# Fitting a nanobody to a charged helical surface

Charged side chains are costly to pull out of water, and a binder that covers them has to offer something in return. The target here, a DUF4351 domain-containing protein from Moorena, poses that problem on a helical surface where glutamates and aspartates lie among leucines, a phenylalanine and arginines. All structures and effects below are computed, and none has been confirmed by experiment.

Target sequence: MQESVVYQRIIRQGLEQGKRNEVKLIIRLLNRRLGQINPQLQNQIEELSFDQLEDLGEALLDFETEVDLTNWLHQFRDK

Starting nanobody: QVQLVESGGGLVQAEGSLRLSCLVSGDVSIYLFMGWYRQAPGKQREFVARINRFGGTKYADSVRGRFTISKDNSKKTLYLQMGSLQPEDTAVYYCRLLSLGGYWGQGTQVTVSS

This is the structural model for those sequences.
Amino acid sequence: MQESVVYQRIIRQGLEQGKRNEVKLIIRLLNRRLGQINPQLQNQIEELSFDQLEDLGEALLDFETEVDLTNWLHQFRDK
Amino acid sequence: QVQLVESGGGLVQAEGSLRLSCLVSGDVSIYLFMGWYRQAPGKQREFVARINRFGGTKYADSVRGRFTISKDNSKKTLYLQMGSLQPEDTAVYYCRLLSLGGYWGQGTQVTVSS
């Protein structure tokens, strides 16, 4: 059945808020592990999908330096 | 402190079904996801399924369509409904919660006989 444009907008806004909350948690975990990270890396993290953010959450537990984060992010670049 | 306790494992015939449960205790108001992993003898632990706080799910290709992950927030319980089980699904199944740290349960054995 047809859903109103308003309902669809509310659902989309909820998903966007959920993604922003996951990004915030990932940044918090990275800061705990690595210290303050490069803002350009923060921007790259903000572009990840839900699935990629959750993969990063798993991987970051093994990071020792910011280079580990940079290397991890490179696997998702178009090259 | 967060603790995860799995249950529901056992011996089941091929094509059978099982439902695993993971009871979560402690403060878990902030987490990235909860999930299930498994480890067969002689193999590395592998991802099975996960669910985030918003209900979004991901499944390993090998279990897609056969397993369903879900959660009941009021009971603080994570579930894995496993259907169409095959001998290659035999493993110890582990509950995981990813929050400010990574937490594992002790595991529950699932054995699928042919």

Numbering runs sequentially along each chain and follows no antibody scheme. Each design makes one edit to the working design, the best nanobody so far.

## The leucine patch and the acidic helix

We begin with lysine in place of Leu100, a CDR3 residue resting on the target's Leu29. Engineered into the working design, the edit is predicted to loosen binding. No reliable pose emerges, but a charge is probably a poor partner for leucine, especially with target arginines nearby.

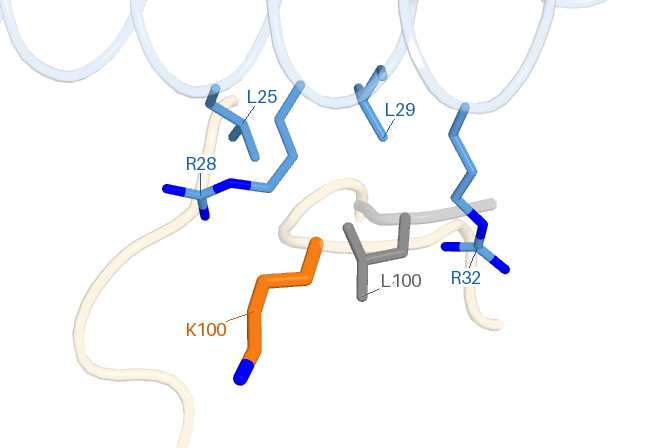
Lysine in place of Leu100 near the target's Leu25, Arg28, Leu29 and Arg32, with the old side chain gray, the new one orange and target residues blue. Each close-up shows one of several predicted models, with close polar atoms joined by dashes; the discussion ignores those that don't recur across predictions.

Next is histidine in place of Lys58, which forms a salt bridge from CDR2 to the target's Asp55. The histidine form is predicted to grip less tightly. Its placement is uncertain, though a shorter, mostly neutral side chain would struggle to keep that bridge.

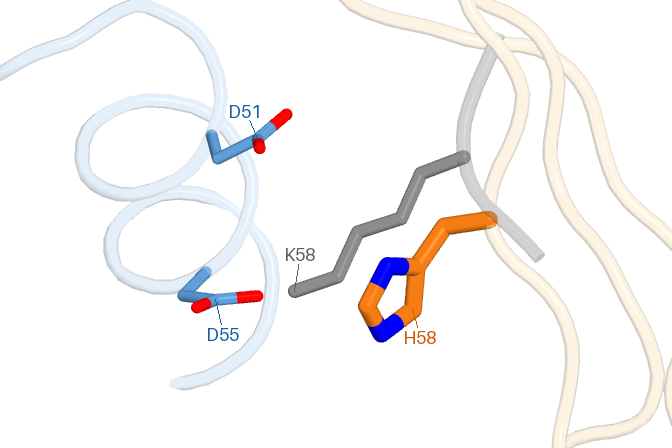
Histidine in place of Lys58, with the target's Asp51 and Asp55.

Also in CDR2, tyrosine goes in place of Phe54, which lies against the target's Gly18. For this edit, predicted binding is higher, and it enters the working design. The ring keeps Gly18 and adds the target's Phe50, while the binder's Phe33 picks up the target's Glu58. Glycine leaves room for a flat ring, and the hydroxyl may suit the polar surroundings.

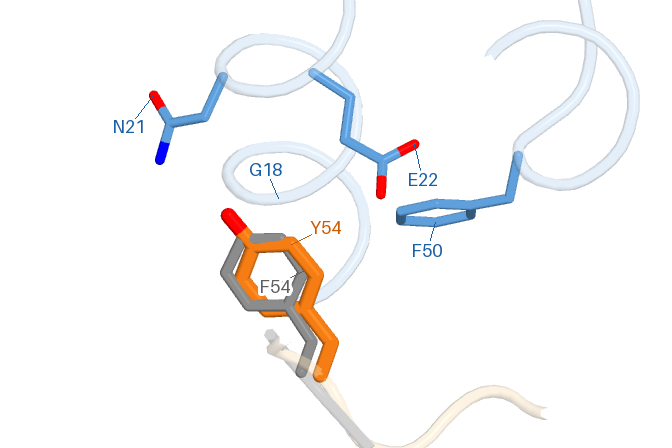
Tyrosine in place of Phe54, with the target's Gly18, Asn21, Glu22 and Phe50.

Back in CDR3 comes methionine in place of Leu100, which touches the target's Leu29 and now makes a backbone hydrogen bond to its Arg32. Given methionine, the model expects greatly diminished binding, and it cannot place the binder with confidence. Lysine and methionine are both flexible and unbranched, so leucine's compact shape may matter here.

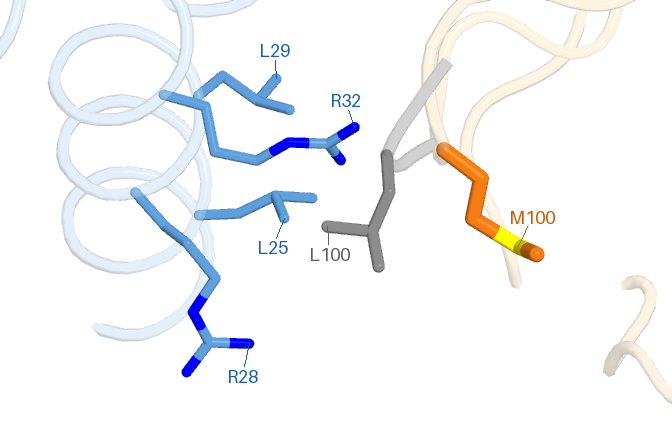
Methionine in place of Leu100, overlaid on the earlier pose near the target's Leu25, Arg28, Leu29 and Arg32.

## CDR1 and the central glutamates

Leucine in place of Phe33 removes a ring that lies across the target's Glu54 and Glu58. The edit is predicted to loosen binding sharply. There is no dependable pose to inspect, but leucine may cover the glutamates' carbon stems less well than a broad ring does.

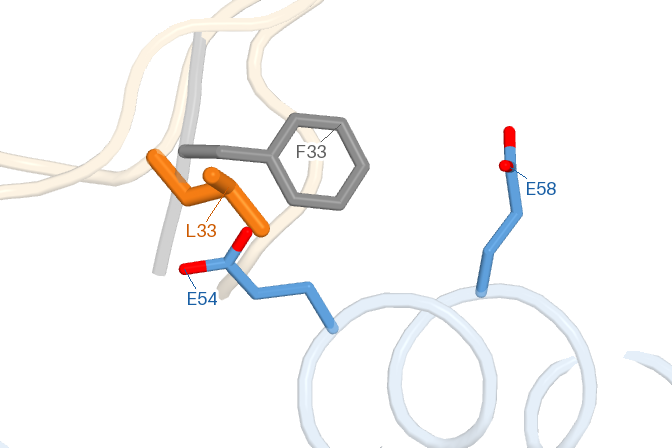
Leucine in place of Phe33, overlaid on the earlier pose beside the target's Glu54 and Glu58.

Asparagine in place of Leu32 changes a residue nestled among the target's Glu22, Leu25, Ile26 and Glu54. This form is expected to grip less tightly. The pose is unresolved, though a polar amide would plausibly be unwelcome against leucine and isoleucine.

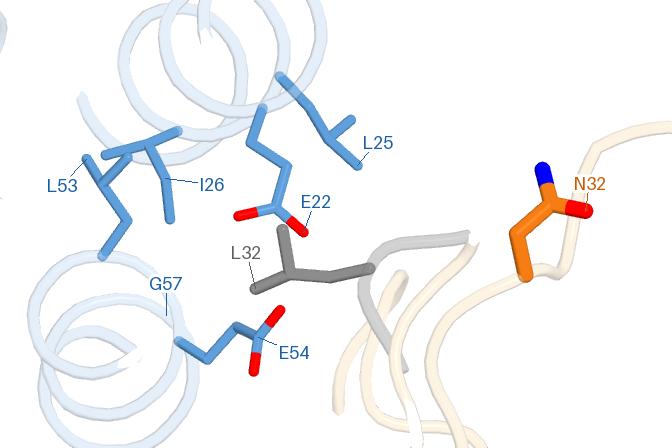
Asparagine in place of Leu32, overlaid on the earlier pose among the target's Glu22, Leu25, Ile26 and Glu54.

Phenylalanine in place of Leu32 puts a larger hydrophobic group among those same neighbors. Predicted binding is much lower, again without a trustworthy pose. Taken with asparagine, this suggests a pocket that selects for size as well as greasiness.

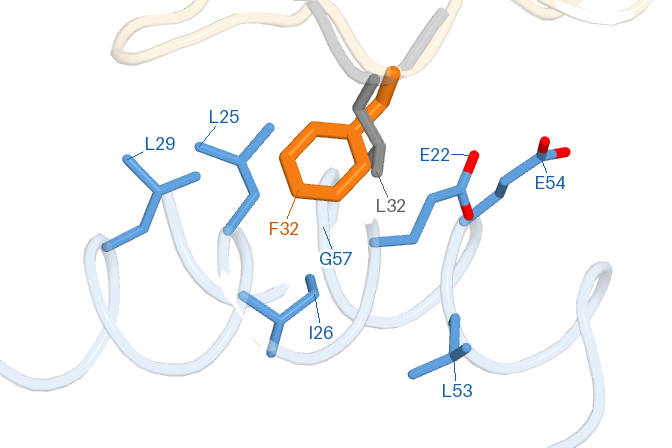
Phenylalanine in place of Leu32, with the target's Glu22, Leu25, Ile26 and Glu54.

Threonine in place of Arg96 alters the CDR3 residue that forms a salt bridge with the target's Glu58. The model expects severely diminished binding and settles on no clear pose. Threonine has neither the charge nor the reach of arginine, likely leaving the carboxylate short of a partner.

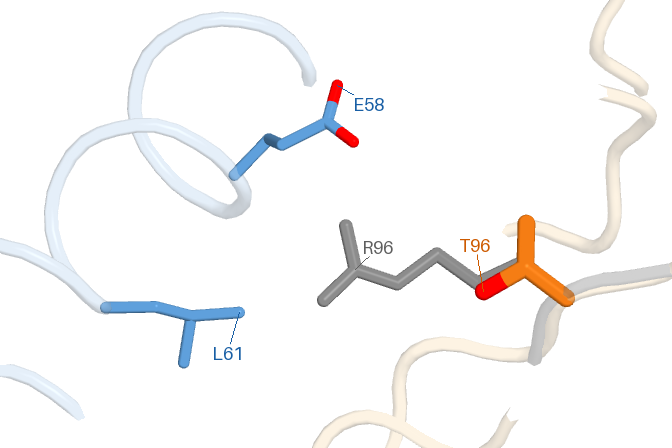
Threonine in place of Arg96, overlaid on the earlier pose near the target's Glu58 and Leu61.

## Along CDR2

Proline in place of Asn52 replaces an amide that touches and hydrogen-bonds to the target's Glu54. The edit is predicted to loosen binding greatly, leaving the pose in doubt. Proline cannot donate that bond and may also distort the loop.

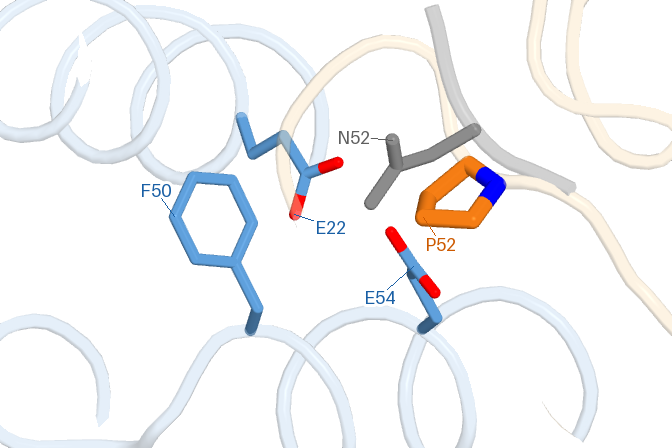
Proline in place of Asn52, overlaid on the earlier pose near the target's Glu22, Phe50 and Glu54.

Histidine in place of Tyr54 shrinks the ring that sits on the target's Gly18 and Phe50. This form is predicted to grip far less tightly. No firm pose is available, but a smaller, more polar ring may cover that surface poorly.

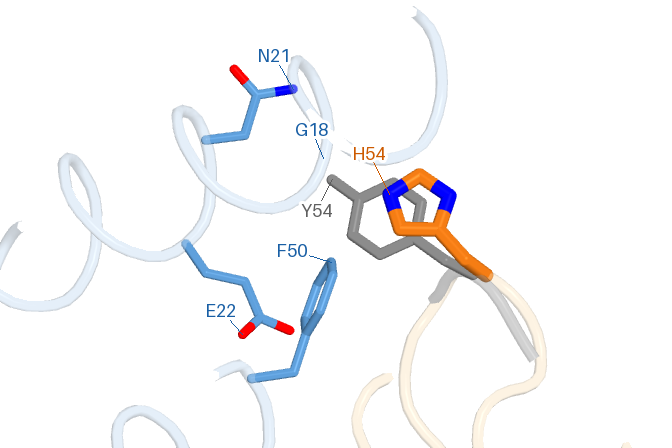
Histidine in place of Tyr54, overlaid on the earlier pose near the target's Gly18, Asn21, Glu22 and Phe50.

Histidine in place of Gly56 adds a side chain where the binder has no consistent contact. Predicted binding is higher, and the edit joins Tyr54 in the working design. The ring leans on the target's Phe50 and hydrogen-bonds to its Asp51, apparently suiting both an aromatic and an acidic neighbor. The binder's Asn52 gains a hydrogen bond to the target's Glu22, though its Phe33 and Tyr37 lose packing against Glu58.

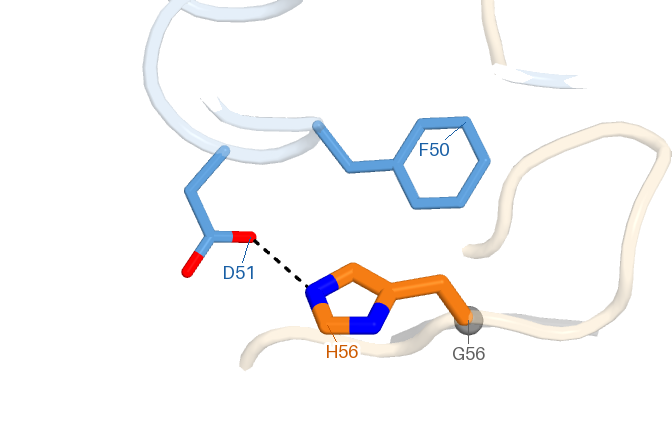
Histidine in place of Gly56, with the target's Phe50 and Asp51.

Arginine in place of Lys58 keeps the positive charge that pairs with the target's Asp55. Given arginine, the model expects diminished binding. The salt bridge survives and a contact with the target's Asp51 appears, so the contacts do not explain the drop.

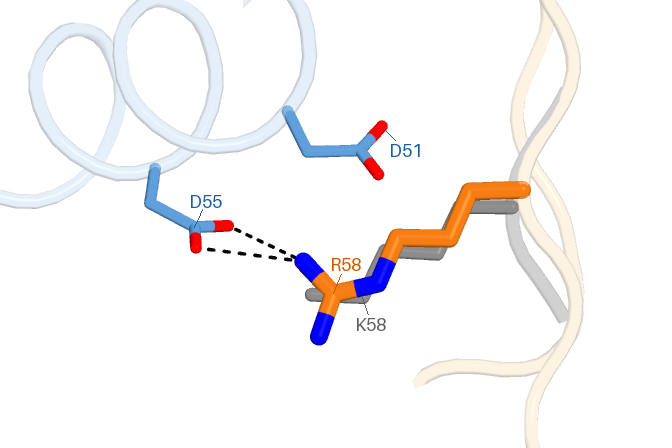
Arginine in place of Lys58, with the target's Asp51 and Asp55.

Glycine in place of Arg50 strips away a side chain that forms salt bridges with the target's Glu54 and Asp55 and hydrogen-bonds to the backbone of its Asp51. The edit is predicted to loosen binding drastically, and no convincing pose remains. The acidic cluster probably loses its central counter-charge.

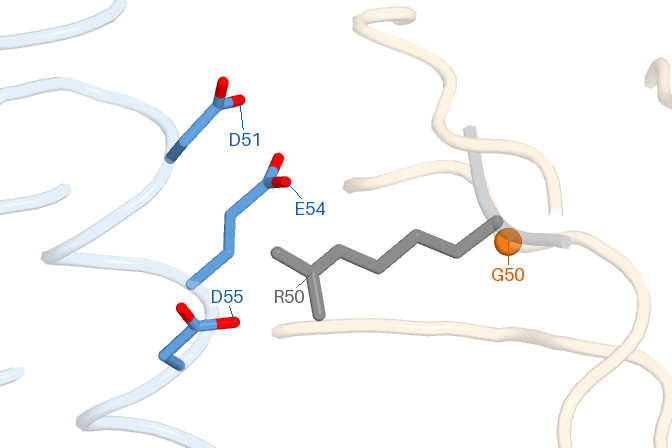
Glycine in place of Arg50, with the target's Asp51, Glu54 and Asp55.

## Around the rim

In CDR1, aspartate goes in place of Ile30, which rests on the target's Leu25. The aspartate form is predicted to grip more tightly and becomes the working design. It trades the leucine contact for a salt bridge with the target's Arg28. At this edge, pairing a charge seems worth more than a modest hydrophobic contact.

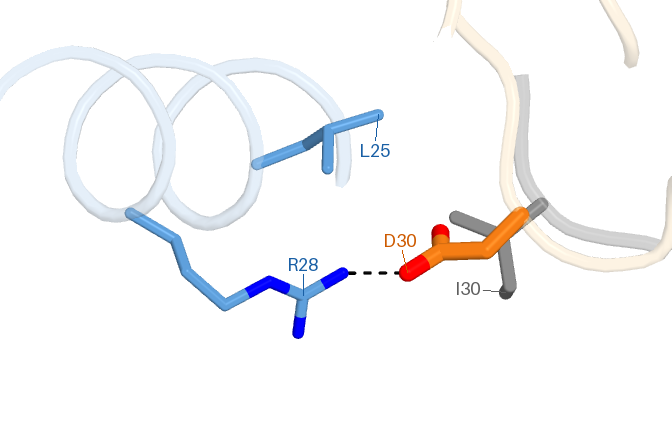
Aspartate in place of Ile30, with the target's Leu25 and Arg28.

Histidine in place of Tyr54 returns in this new setting, where the tyrosine touches the target's Gly18 and Phe50 and also hydrogen-bonds to its Asn21. Predicted binding is lower. Histidine keeps both packing contacts but misses Asn21, which suggests that tyrosine's reach helps along with its larger ring.

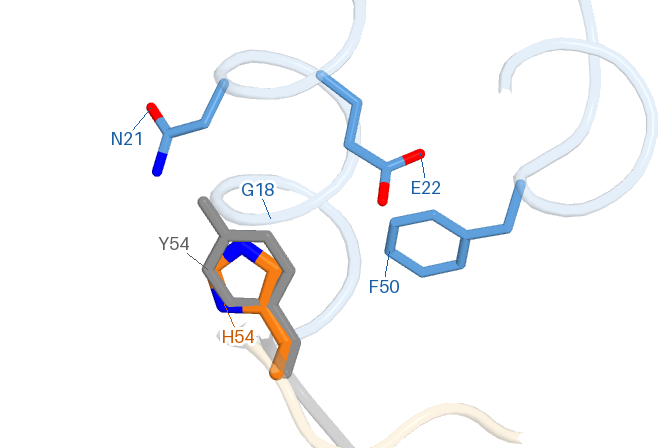
Histidine in place of Tyr54, with the target's Gly18, Asn21, Glu22 and Phe50.

Methionine in place of Gly101 enlarges a CDR3 residue that only grazes the target's Leu61. The model expects essentially unaltered binding, so glycine stays. Methionine also just brushes Leu61, and presumably buries little new surface.

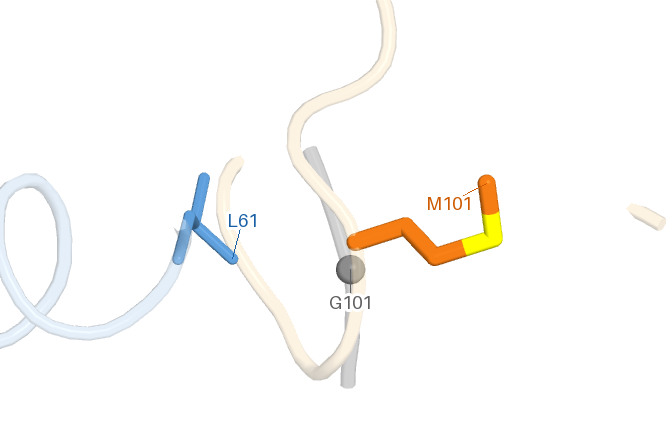
Methionine in place of Gly101, with the target's Leu61.

## Within CDR2 and CDR3

Phenylalanine in place of Asn52 removes hydrogen bonds to the target's Glu22 and Glu54. The edit is predicted to loosen binding greatly. The ring still touches Glu54, but its neighbors shift: the binder's Phe33 and Arg50 lose packing on Glu54, and Arg50 lets go of the Asp51 backbone. New contacts, including a salt bridge from Arg50 to the target's Glu58, do not appear to compensate. As with proline, the likely cost is losing a hydrogen-bond donor beside carboxylates.

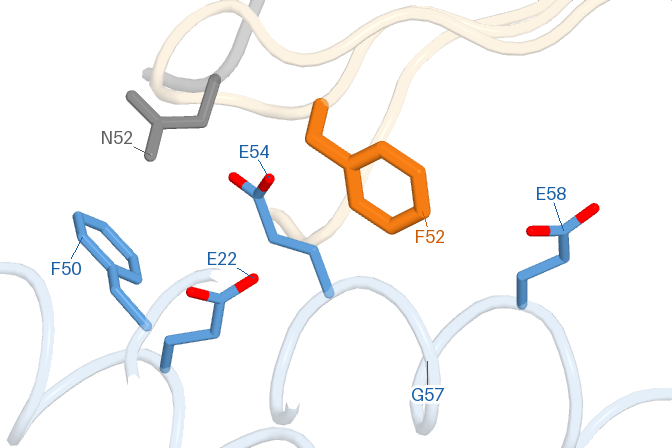
Phenylalanine in place of Asn52, with the target's Glu22, Phe50, Glu54 and Glu58.

Glycine in place of Ser99 trims a residue that scarcely meets the target's Leu29. This form is predicted to grip about as tightly, and serine is retained. Glycine is equally remote, suggesting the side chain contributes little, although the binder's Leu100 gains contact with the target's Arg28.

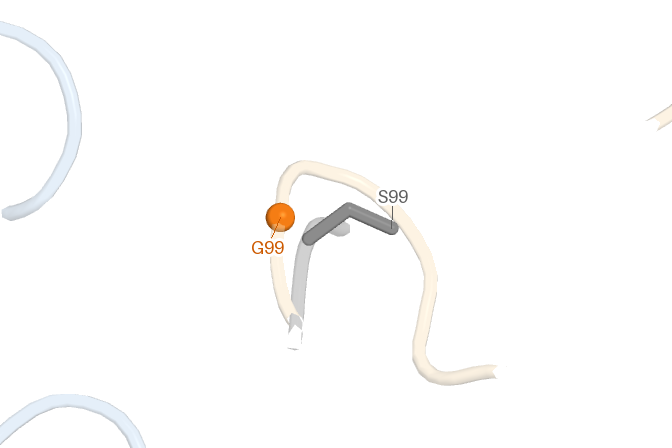
Glycine in place of Ser99, with no target residue close enough to draw.

## What the target wants

The best design carries aspartate in place of Ile30, tyrosine in place of Phe54 and histidine in place of Gly56. Its predicted binding is far better than the starting nanobody's, though the modelled interface is only moderately confident.

Final nanobody: QVQLVESGGGLVQAEGSLRLSCLVSGDVSDYLFMGWYRQAPGKQREFVARINRYGHTKYADSVRGRFTISKDNSKKTLYLQMGSLQPEDTAVYYCRLLSLGGYWGQGTQVTVSS

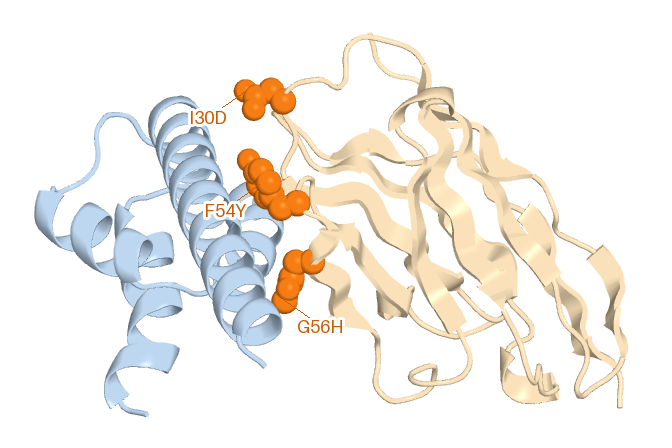
The final complex, with the target pale blue, the binder pale orange and the side chains that differ from the start as orange spheres.

The predictions favor meeting the target's acids with positive charges and hydrogen-bond donors: Arg50 for Glu54 and Asp55, Lys58 for Asp55, Arg96 for Glu58, and Asn52 for Glu22 and Glu54. The target's Arg28 calls for the opposite charge, supplied by Asp30.

They also favor closely fitted packing, with the binder's Leu32 against Leu25 and Ile26, its Leu100 against Leu29, and its Phe33 over the central glutamates. Around the target's Phe50, rings that can also hydrogen-bond do well, namely Tyr54 and His56. The binder's Tyr37 and Leu98 add contacts at the target's Glu58 and Leu61 but are untested, while the edits at binder positions 99 and 101 make little difference.

The models argue against removing partners from the acidic cluster, putting polar groups in place of Leu32 or Leu100, and shrinking the aromatic rings. Even look-alike swaps, such as methionine for Leu100 or arginine for Lys58, carry a predicted cost.